# Refining a nanobody against a DUF465 protein

The target was a small bacterial protein containing a DUF465 domain. Its site consisted of a short loop and two flanking helices, rich in lysine and glutamate.

Target sequence: MTSNHQQREQASPSFDELQASHRQYEQRLEELKKKAWLTPDEELEEKRLKKLKLQLNDQMASLRRAVS

Starting nanobody: QVQLQESGGGLVQAGGSLRLSCAASGHTSSIVSNGWFRQAPGKEREFVGAIKVEFGTLSYADSVKDRFTISRDNAKNTVYLEMNNLKPEDTAVYYCAARVAIPIGGGLYDVRHYWGQGTQVTVSS

A model of the two together, with the target as the first chain:
């Protein structure tokens, strides 16, 4: 009997792992919000982190539907 | 739709002090921070310092950190640059800037920068 569980776990992050990444991006965004002025590189980082958060939200929503 | 007007520039002897003001008008409630920049002849515009409207968090360039002070009067939508112990190398046009964040949905926002016309500061020996 072959375990599909091992193959899926190697390829897919868990909901908890996605949540941890989402919290890390939120924390970095809060650090940037505290700065009085952002450099151009920091402004680009801020935009990228917001896109990554949206992608994680989509992935977490899809994972909840698939797992339940 | 933010307009910025600097004032308070002029000629001062080395070791002296000046206070610059920057009055904001228009959609000022969207301003998240104010910055001061300067440009000397033949040089690129450089950062001097900034203040975040929320909580008054401050940042300064190392070259001015112990001599310049930024403050903000939220009721007047005016930011100040107090310059002390001025040196000839502080001679420049000083510009006020505003960073404005406009929500566009989905947790994203558009950032815009507005600039004043500048005020001349000249420090003589």
């Amino acid at each position: 009997m072959t375990s599909n569980h091992q193959q899926r776990e190697q390829a897919s992050p868990s909901f908890d792992e996605l949540q941890a990444s989402h919290r890390q991006y939120e924390q970095r965004l809060e650090e940037l919000k505290k700065k009085a002025w952002l450099t151009p590189d920091e402004e680009l980082e801020e935009k990228r982190l917001k896109k990554l958060k949206l992608q994680l939200n989509d992935q977490m929503a899809s994972l909840r539907r698939a797992v339940s | 739709q933010v307009q910025l007007q600097e004032s308070g520039g002029g000629l001062v002897q080395a070791g002296g002090s000046l206070r610059l003001s920057c009055a904001a008008s228009g959609h000022t409630s969207s301003i998240v921070s104010n910055g001061w920049f300067r440009q000397a002849p033949g040089k690129e515009r450089e950062f001097v310092g900034a203040i975040k409207v929320e909580f008054g968090t401050l940042s300064y360039a190392d070259s001015v950190k112990d001599r310049f002070t930024i403050s903000r009067d939220n009721a007047k939508n005016t930011v100040y640059l107090e310059m002390n112990n001025l040196k000839p190398e502080d001679t420049a046009v000083y510009y006020c800037a505003a960073r404005v964040a406009i929500p566009i949905g989905g947790g994203l926002y558009d950032v815009r920068h507005y600039w004043g016309q500048g005020t001349q500061v000249t420090v003589s020996s």

Residues are numbered sequentially along each chain, without an antibody numbering scheme. All structures were modelled, so every effect on binding is a prediction rather than a measurement.

In the starting model, the target's Trp37 lay among the binder's Ser33, Phe37, Phe47, Ala50, Ala97, Arg99 and His113. CDR2 met the target around Lys33, while CDR3 reached along the helix from Glu43 to Leu54. Each mutant was built on the current lead, the best design up to that point, and compared with it.

## CDR3 beside the helix

The first mutant changed Ala101 to Ser and Tyr109 to Ser. Ala101 had no stable target contact, while Tyr109 rested against the target's Lys50. The pair was predicted to improve binding, and it became the current lead. Ser101 made no lasting contact and Ser109 only grazed Lys50, so the contacts did not explain the gain, and neither change could be credited alone.

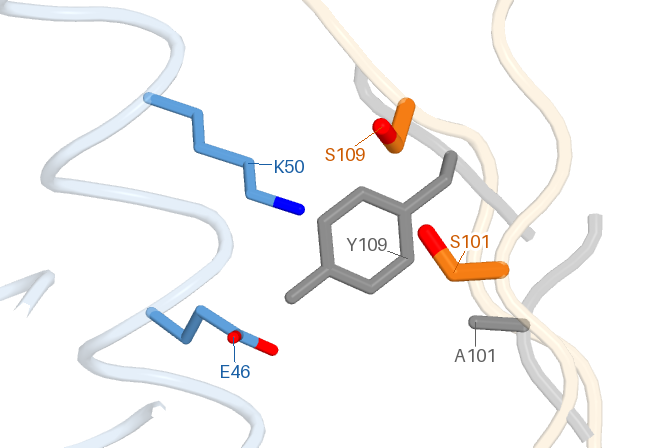
Tyr109 to Ser and Ala101 to Ser, with old side chains in gray, new ones in orange and the target's Glu46 and Lys50 in blue. These views use one predicted model apiece and draw its polar contacts as dashes; the text follows the consensus of the predictions, so the two can differ.

## Around the target's loop

Ala50, in CDR2, sat against the target's Ala36 and Trp37 and was changed to Val. In the model, this mutant fell far short of the current lead. It had no reliable pose, perhaps because a branched side chain could not fit where a single methyl group had.

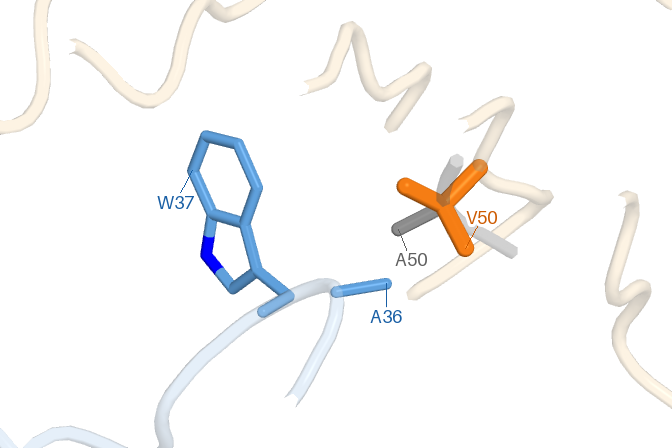
Ala50 to Val, with the target's Ala36 and Trp37.

Next, Lys52 to Glu was combined with Arg99 to Tyr. Lys52, in CDR2, hydrogen-bonded to the backbone of the target's Lys33 and touched Lys33, Lys34 and Ala36. Arg99, in CDR3, lay against Trp37 and Leu38 and formed salt bridges with Glu43 and Glu46. The computed effect was a steep drop in affinity. No dependable pose emerged. Tyrosine cannot form those salt bridges, though either change might have been responsible.

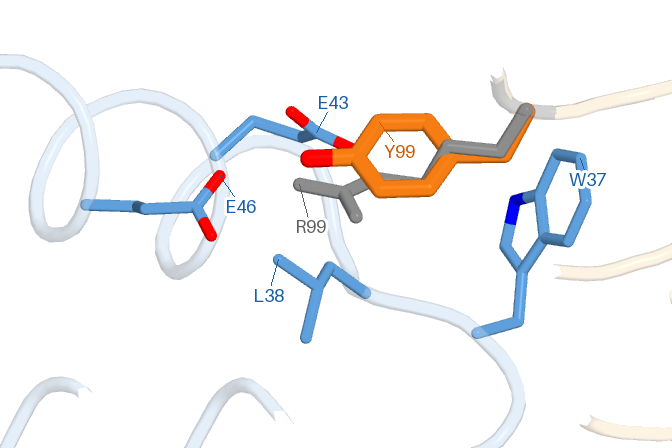
Arg99 to Tyr, overlaid on the current lead's pose, with the target's Trp37, Leu38, Glu43 and Glu46.

Lys52 to Glu was then tried alone, at the same spot beside the target's Lys33. It was predicted to preserve binding, and the lead stayed. Glu52 lost the backbone hydrogen bond and leaned on Lys35. Meanwhile, the binder's Phe55 met Lys34 and Thr57 hydrogen-bonded to that residue's backbone, possibly compensating. This pointed to Arg99 to Tyr as the likelier cause of the previous result.

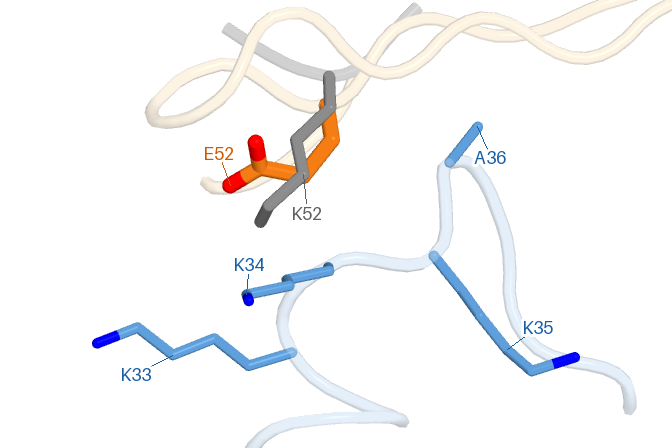
Lys52 to Glu, with the target's Lys33, Lys34, Lys35 and Ala36.

Two CDR3 changes followed, Ala98 to Tyr and His113 to Tyr. Ala98 only brushed the target's Trp37, whereas His113 pressed against it and hydrogen-bonded to Glu43. The computed verdict was strongly detrimental. The mutant could not be placed with confidence. Crowding near Trp37 or loss of the hydrogen bond could have contributed, but the changes were not separated.

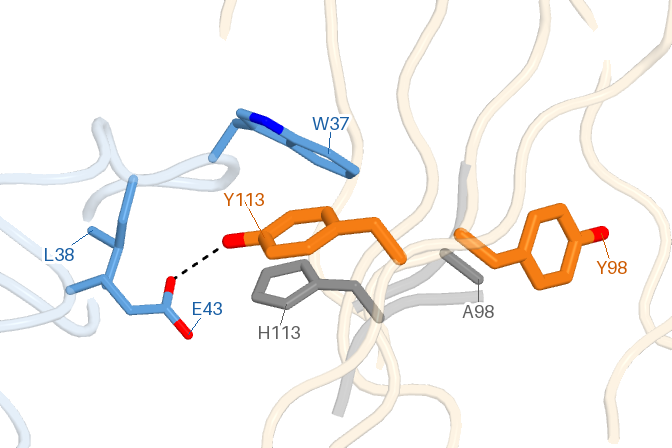
His113 to Tyr and Ala98 to Tyr, with the target's Trp37, Leu38 and Glu43.

In CDR2, Ala50 to Tyr was paired with Leu58 to Gly. Ala50 contacted the target's Ala36 and Trp37, and Leu58 skimmed Ala36. With both changes, the binder was expected to bind far worse. Its pose was uncertain. Given the valine result, bulk at position 50 was a plausible cause, although glycine may also have loosened the strand.

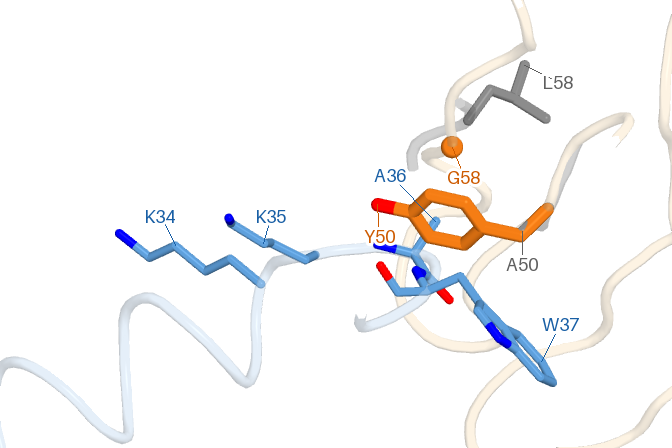
Ala50 to Tyr and Leu58 to Gly, overlaid on the current lead's pose, with the target's Lys34 through Trp37.

Leu58, with its light touch on the target's Ala36, was next changed to Ile. The modelled mutant performed like the current lead and was not kept. Ile58 made no persistent contact, suggesting that the original one mattered little.

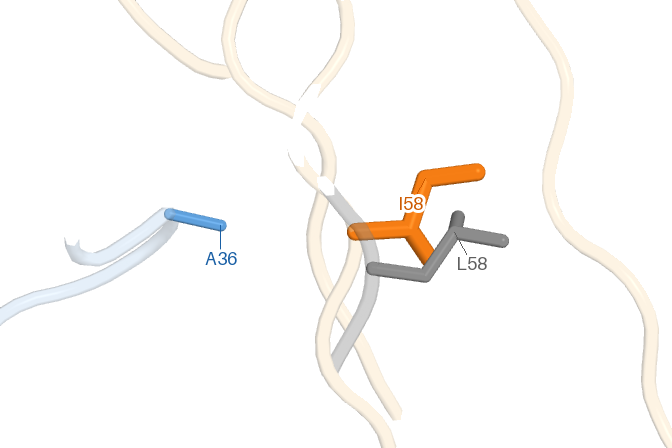
Leu58 to Ile, with the target's Ala36.

Gly35, in CDR1, lay just within reach of the target's Trp37 and was changed to Leu. This was predicted to lower affinity sharply. No trustworthy pose was found. Glycine has no side chain, and leucine probably filled space that the tryptophan needed.

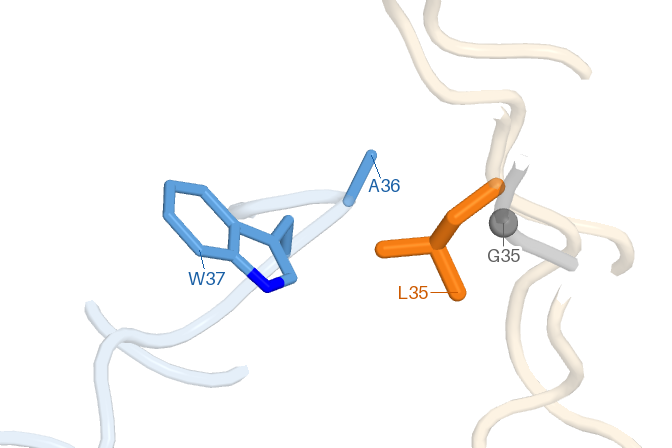
Gly35 to Leu, with the target's Ala36 and Trp37.

## Along the CDR3 loop

Leu108, which lay against the target's Lys50 and Leu54, was changed to Lys. The change loosened predicted binding and was dropped. The pose was unreliable, but exchanging a hydrophobic contact for a positive charge beside a target lysine was a likely penalty.

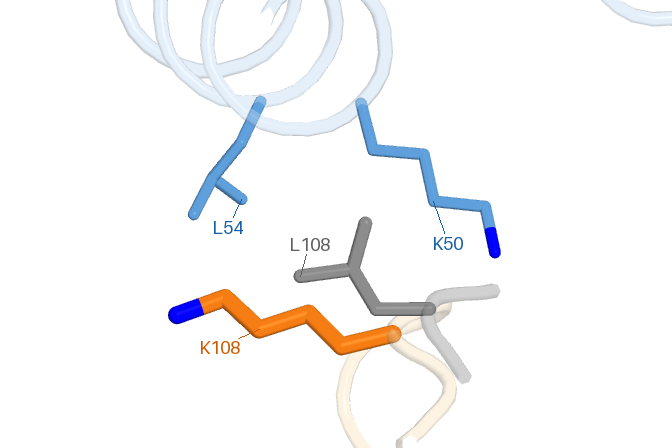
Leu108 to Lys, overlaid on the current lead's pose, with the target's Lys50 and Leu54.

Ile104 to Val and Arg112 to Lys altered two residues with no regular target contact. The computed verdict was inconsequential, and the lead stood. Both conservative replacements stayed off the target, which probably explained the result. Elsewhere, a new backbone hydrogen bond between the binder's Ser109 and the target's Lys50 brought no evident benefit.

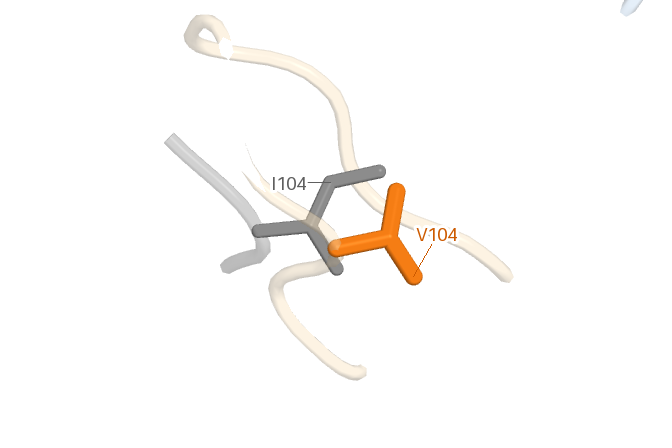
Ile104 to Val, with no target residue near enough to draw.

Ser109, at the fringe of the target's Lys50, was changed to Glu. The mutant was expected to bind no differently and was not adopted. Glu109 formed a salt bridge with Lys50, but the binder's Leu108 lost contact with that lysine, and Lys52 with the target's Lys34. These losses may have cancelled the gain.

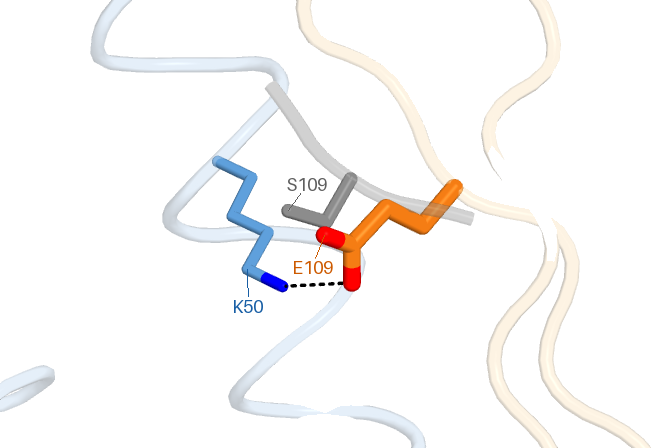
Ser109 to Glu, with the target's Lys50.

The same serine beside the target's Lys50 was then changed to Asp. This mutant outperformed the current lead in the model and replaced it. Asp109 also formed the salt bridge, while Leu108 kept its contacts and added the target's Lys51. One carbon shorter than glutamate, aspartate apparently paired the charges without disturbing neighboring packing.

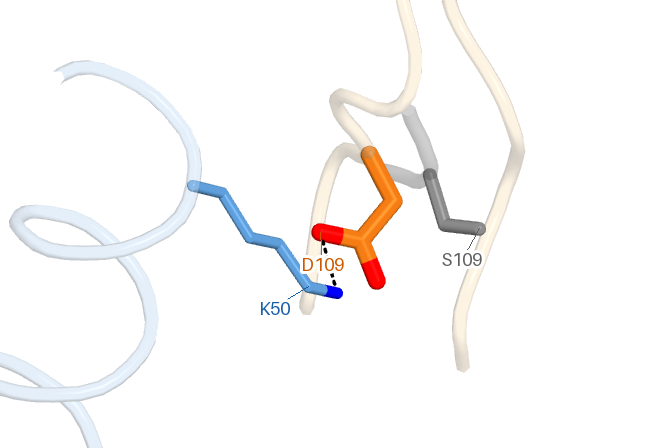
Ser109 to Asp, with the target's Lys50.

## CDR1 and CDR2 facing Lys33 to Trp37

Ala50 to Gly was combined with Leu58 to Tyr. Ala50 had rested on the target's Ala36 and Trp37, with Leu58 at the edge of Ala36. The pair was predicted to lower affinity and was set aside. Both new residues only grazed Ala36, and the binder's Lys52 lost contact with it. Removing alanine's methyl group may have left a gap beside Trp37, though an effect of the tyrosine could not be excluded.

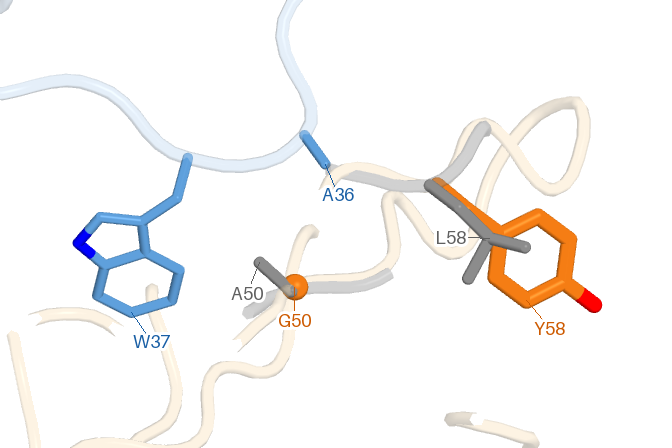
Ala50 to Gly and Leu58 to Tyr, with the target's Ala36 and Trp37.

Lys52, now touching the target's Ala36 and hydrogen-bonding to the Lys33 backbone, was changed to Asn. This tightened predicted binding, giving a new current lead. Asn52 hydrogen-bonded to the backbones of both Lys33 and Lys35. The binder's Glu54 gained a salt bridge with Lys33, and Phe55 settled against Lys33 and Lys34. A short amide, able to donate and accept hydrogen bonds, seemed to suit this backbone. Charge removal alone was an unlikely explanation, since glutamate had not helped.

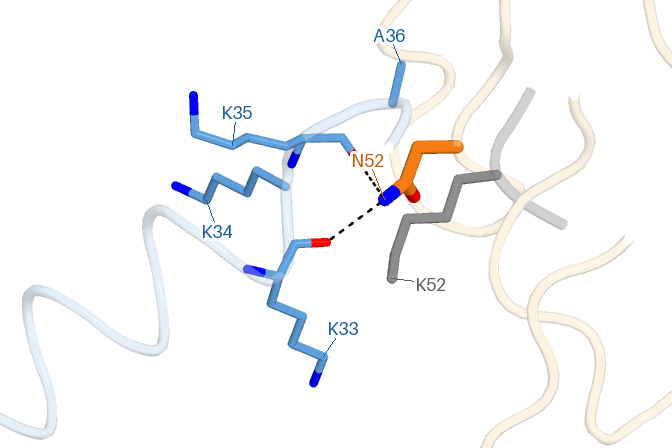
Lys52 to Asn, with the target's Lys33, Lys34, Lys35 and Ala36.

Ser33 to Gly was paired with Asp109 to Ser. Ser33, in CDR1, hydrogen-bonded to the backbone of the target's Ala36 and touched Trp37, while Asp109 packed and formed a salt bridge with Lys50. The computed verdict was detrimental, so the lead remained. Gly33 lost the hydrogen bond and hardly reached Trp37, and Ser109 offered Lys50 only a hydrogen bond. Undoing the earlier aspartate gain probably contributed, leaving the cost of Gly33 uncertain.

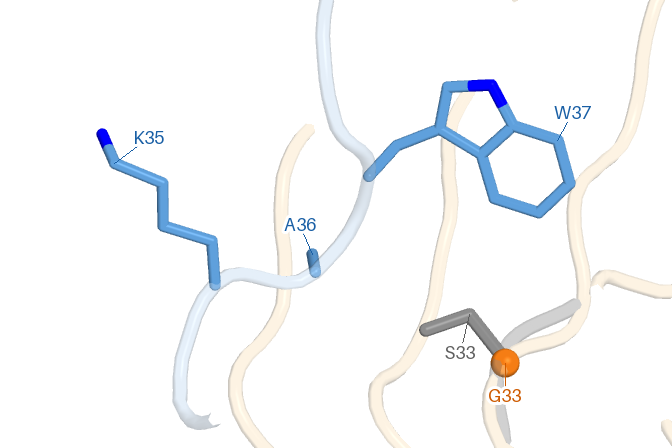
Ser33 to Gly, with the target's Lys35, Ala36 and Trp37.

Gly35 to Leu was tried together with Ser59 to Phe in CDR2. The old residues lightly touched the target's Trp37 and Ala36, respectively. The mutant was expected to bind worse and was not retained. Both new side chains met Trp37, but the binder's Ser33, Ala50 and Ala97 lost contact with it. The added bulk seemed to displace the tryptophan from its pocket, consistent with the earlier Leu35 result.

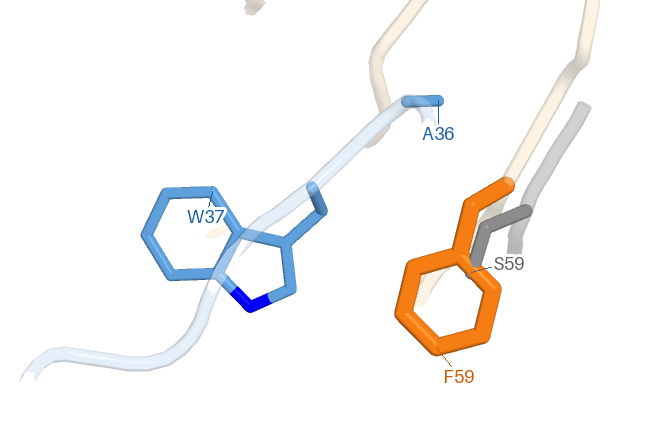
Ser59 to Phe, with the target's Ala36 and Trp37.

Phe55, lying across the target's Lys33 and Lys34, was changed to Leu. The modelled mutant underperformed the current lead, which stayed. Leu55 reached only Lys34, and Glu54 lost its salt bridge with Lys33. The broader aromatic ring probably supported both lysine side chains.

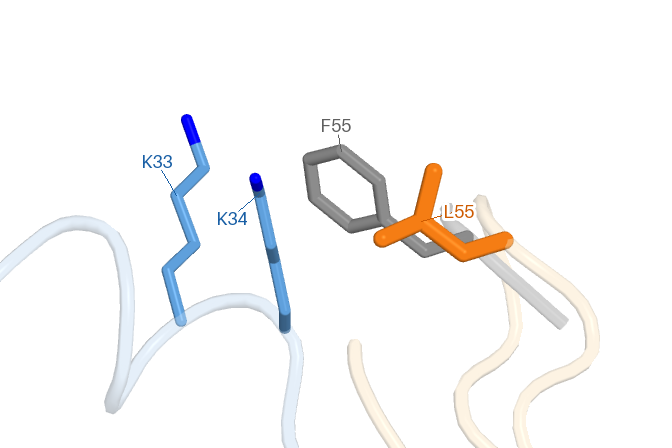
Phe55 to Leu, with the target's Lys33 and Lys34.

## The resulting interface

The best design carried Lys52 to Asn, Ala101 to Ser and Tyr109 to Asp. It was predicted to bind far better than the starting nanobody, with moderate confidence in the modelled interface.

Final nanobody: QVQLQESGGGLVQAGGSLRLSCAASGHTSSIVSNGWFRQAPGKEREFVGAINVEFGTLSYADSVKDRFTISRDNAKNTVYLEMNNLKPEDTAVYYCAARVSIPIGGGLDDVRHYWGQGTQVTVSS

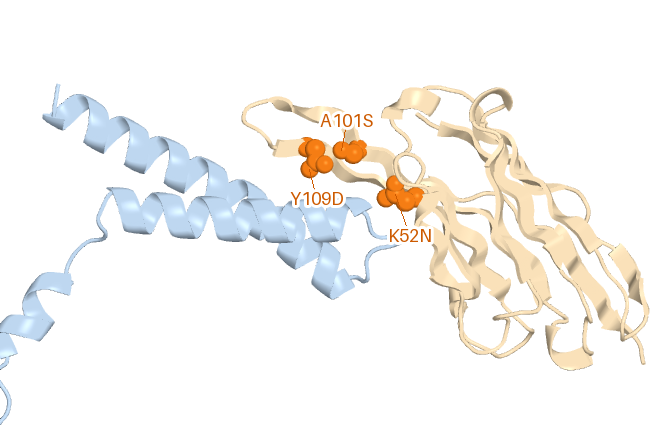
The final complex, with the target in pale blue, the binder in pale orange and side chains that differ from the start as orange spheres.

## What the target wants from a binder

The predictions favored a snug pocket for the target's Trp37, with small binder residues at Gly35 and Ala50. Ser33, Phe37, Phe47, Ala97, Arg99 and His113 completed it, though none was changed alone. Arg99 and His113 also supplied partners for the target's Glu43 and Glu46.

On one side, the models favored a short amide at binder position 52 for the target's backbone and an aromatic ring at 55 across Lys33 and Lys34, supported by Glu54's salt bridge and Thr57's hydrogen bond. On the other, they favored hydrophobic Leu108 against the target's Lys50, Lys51 and Leu54, with a short acid at 109 for Lys50.

They disfavored extra bulk around Trp37, a positive charge at binder position 108 and new contacts gained at the expense of existing ones.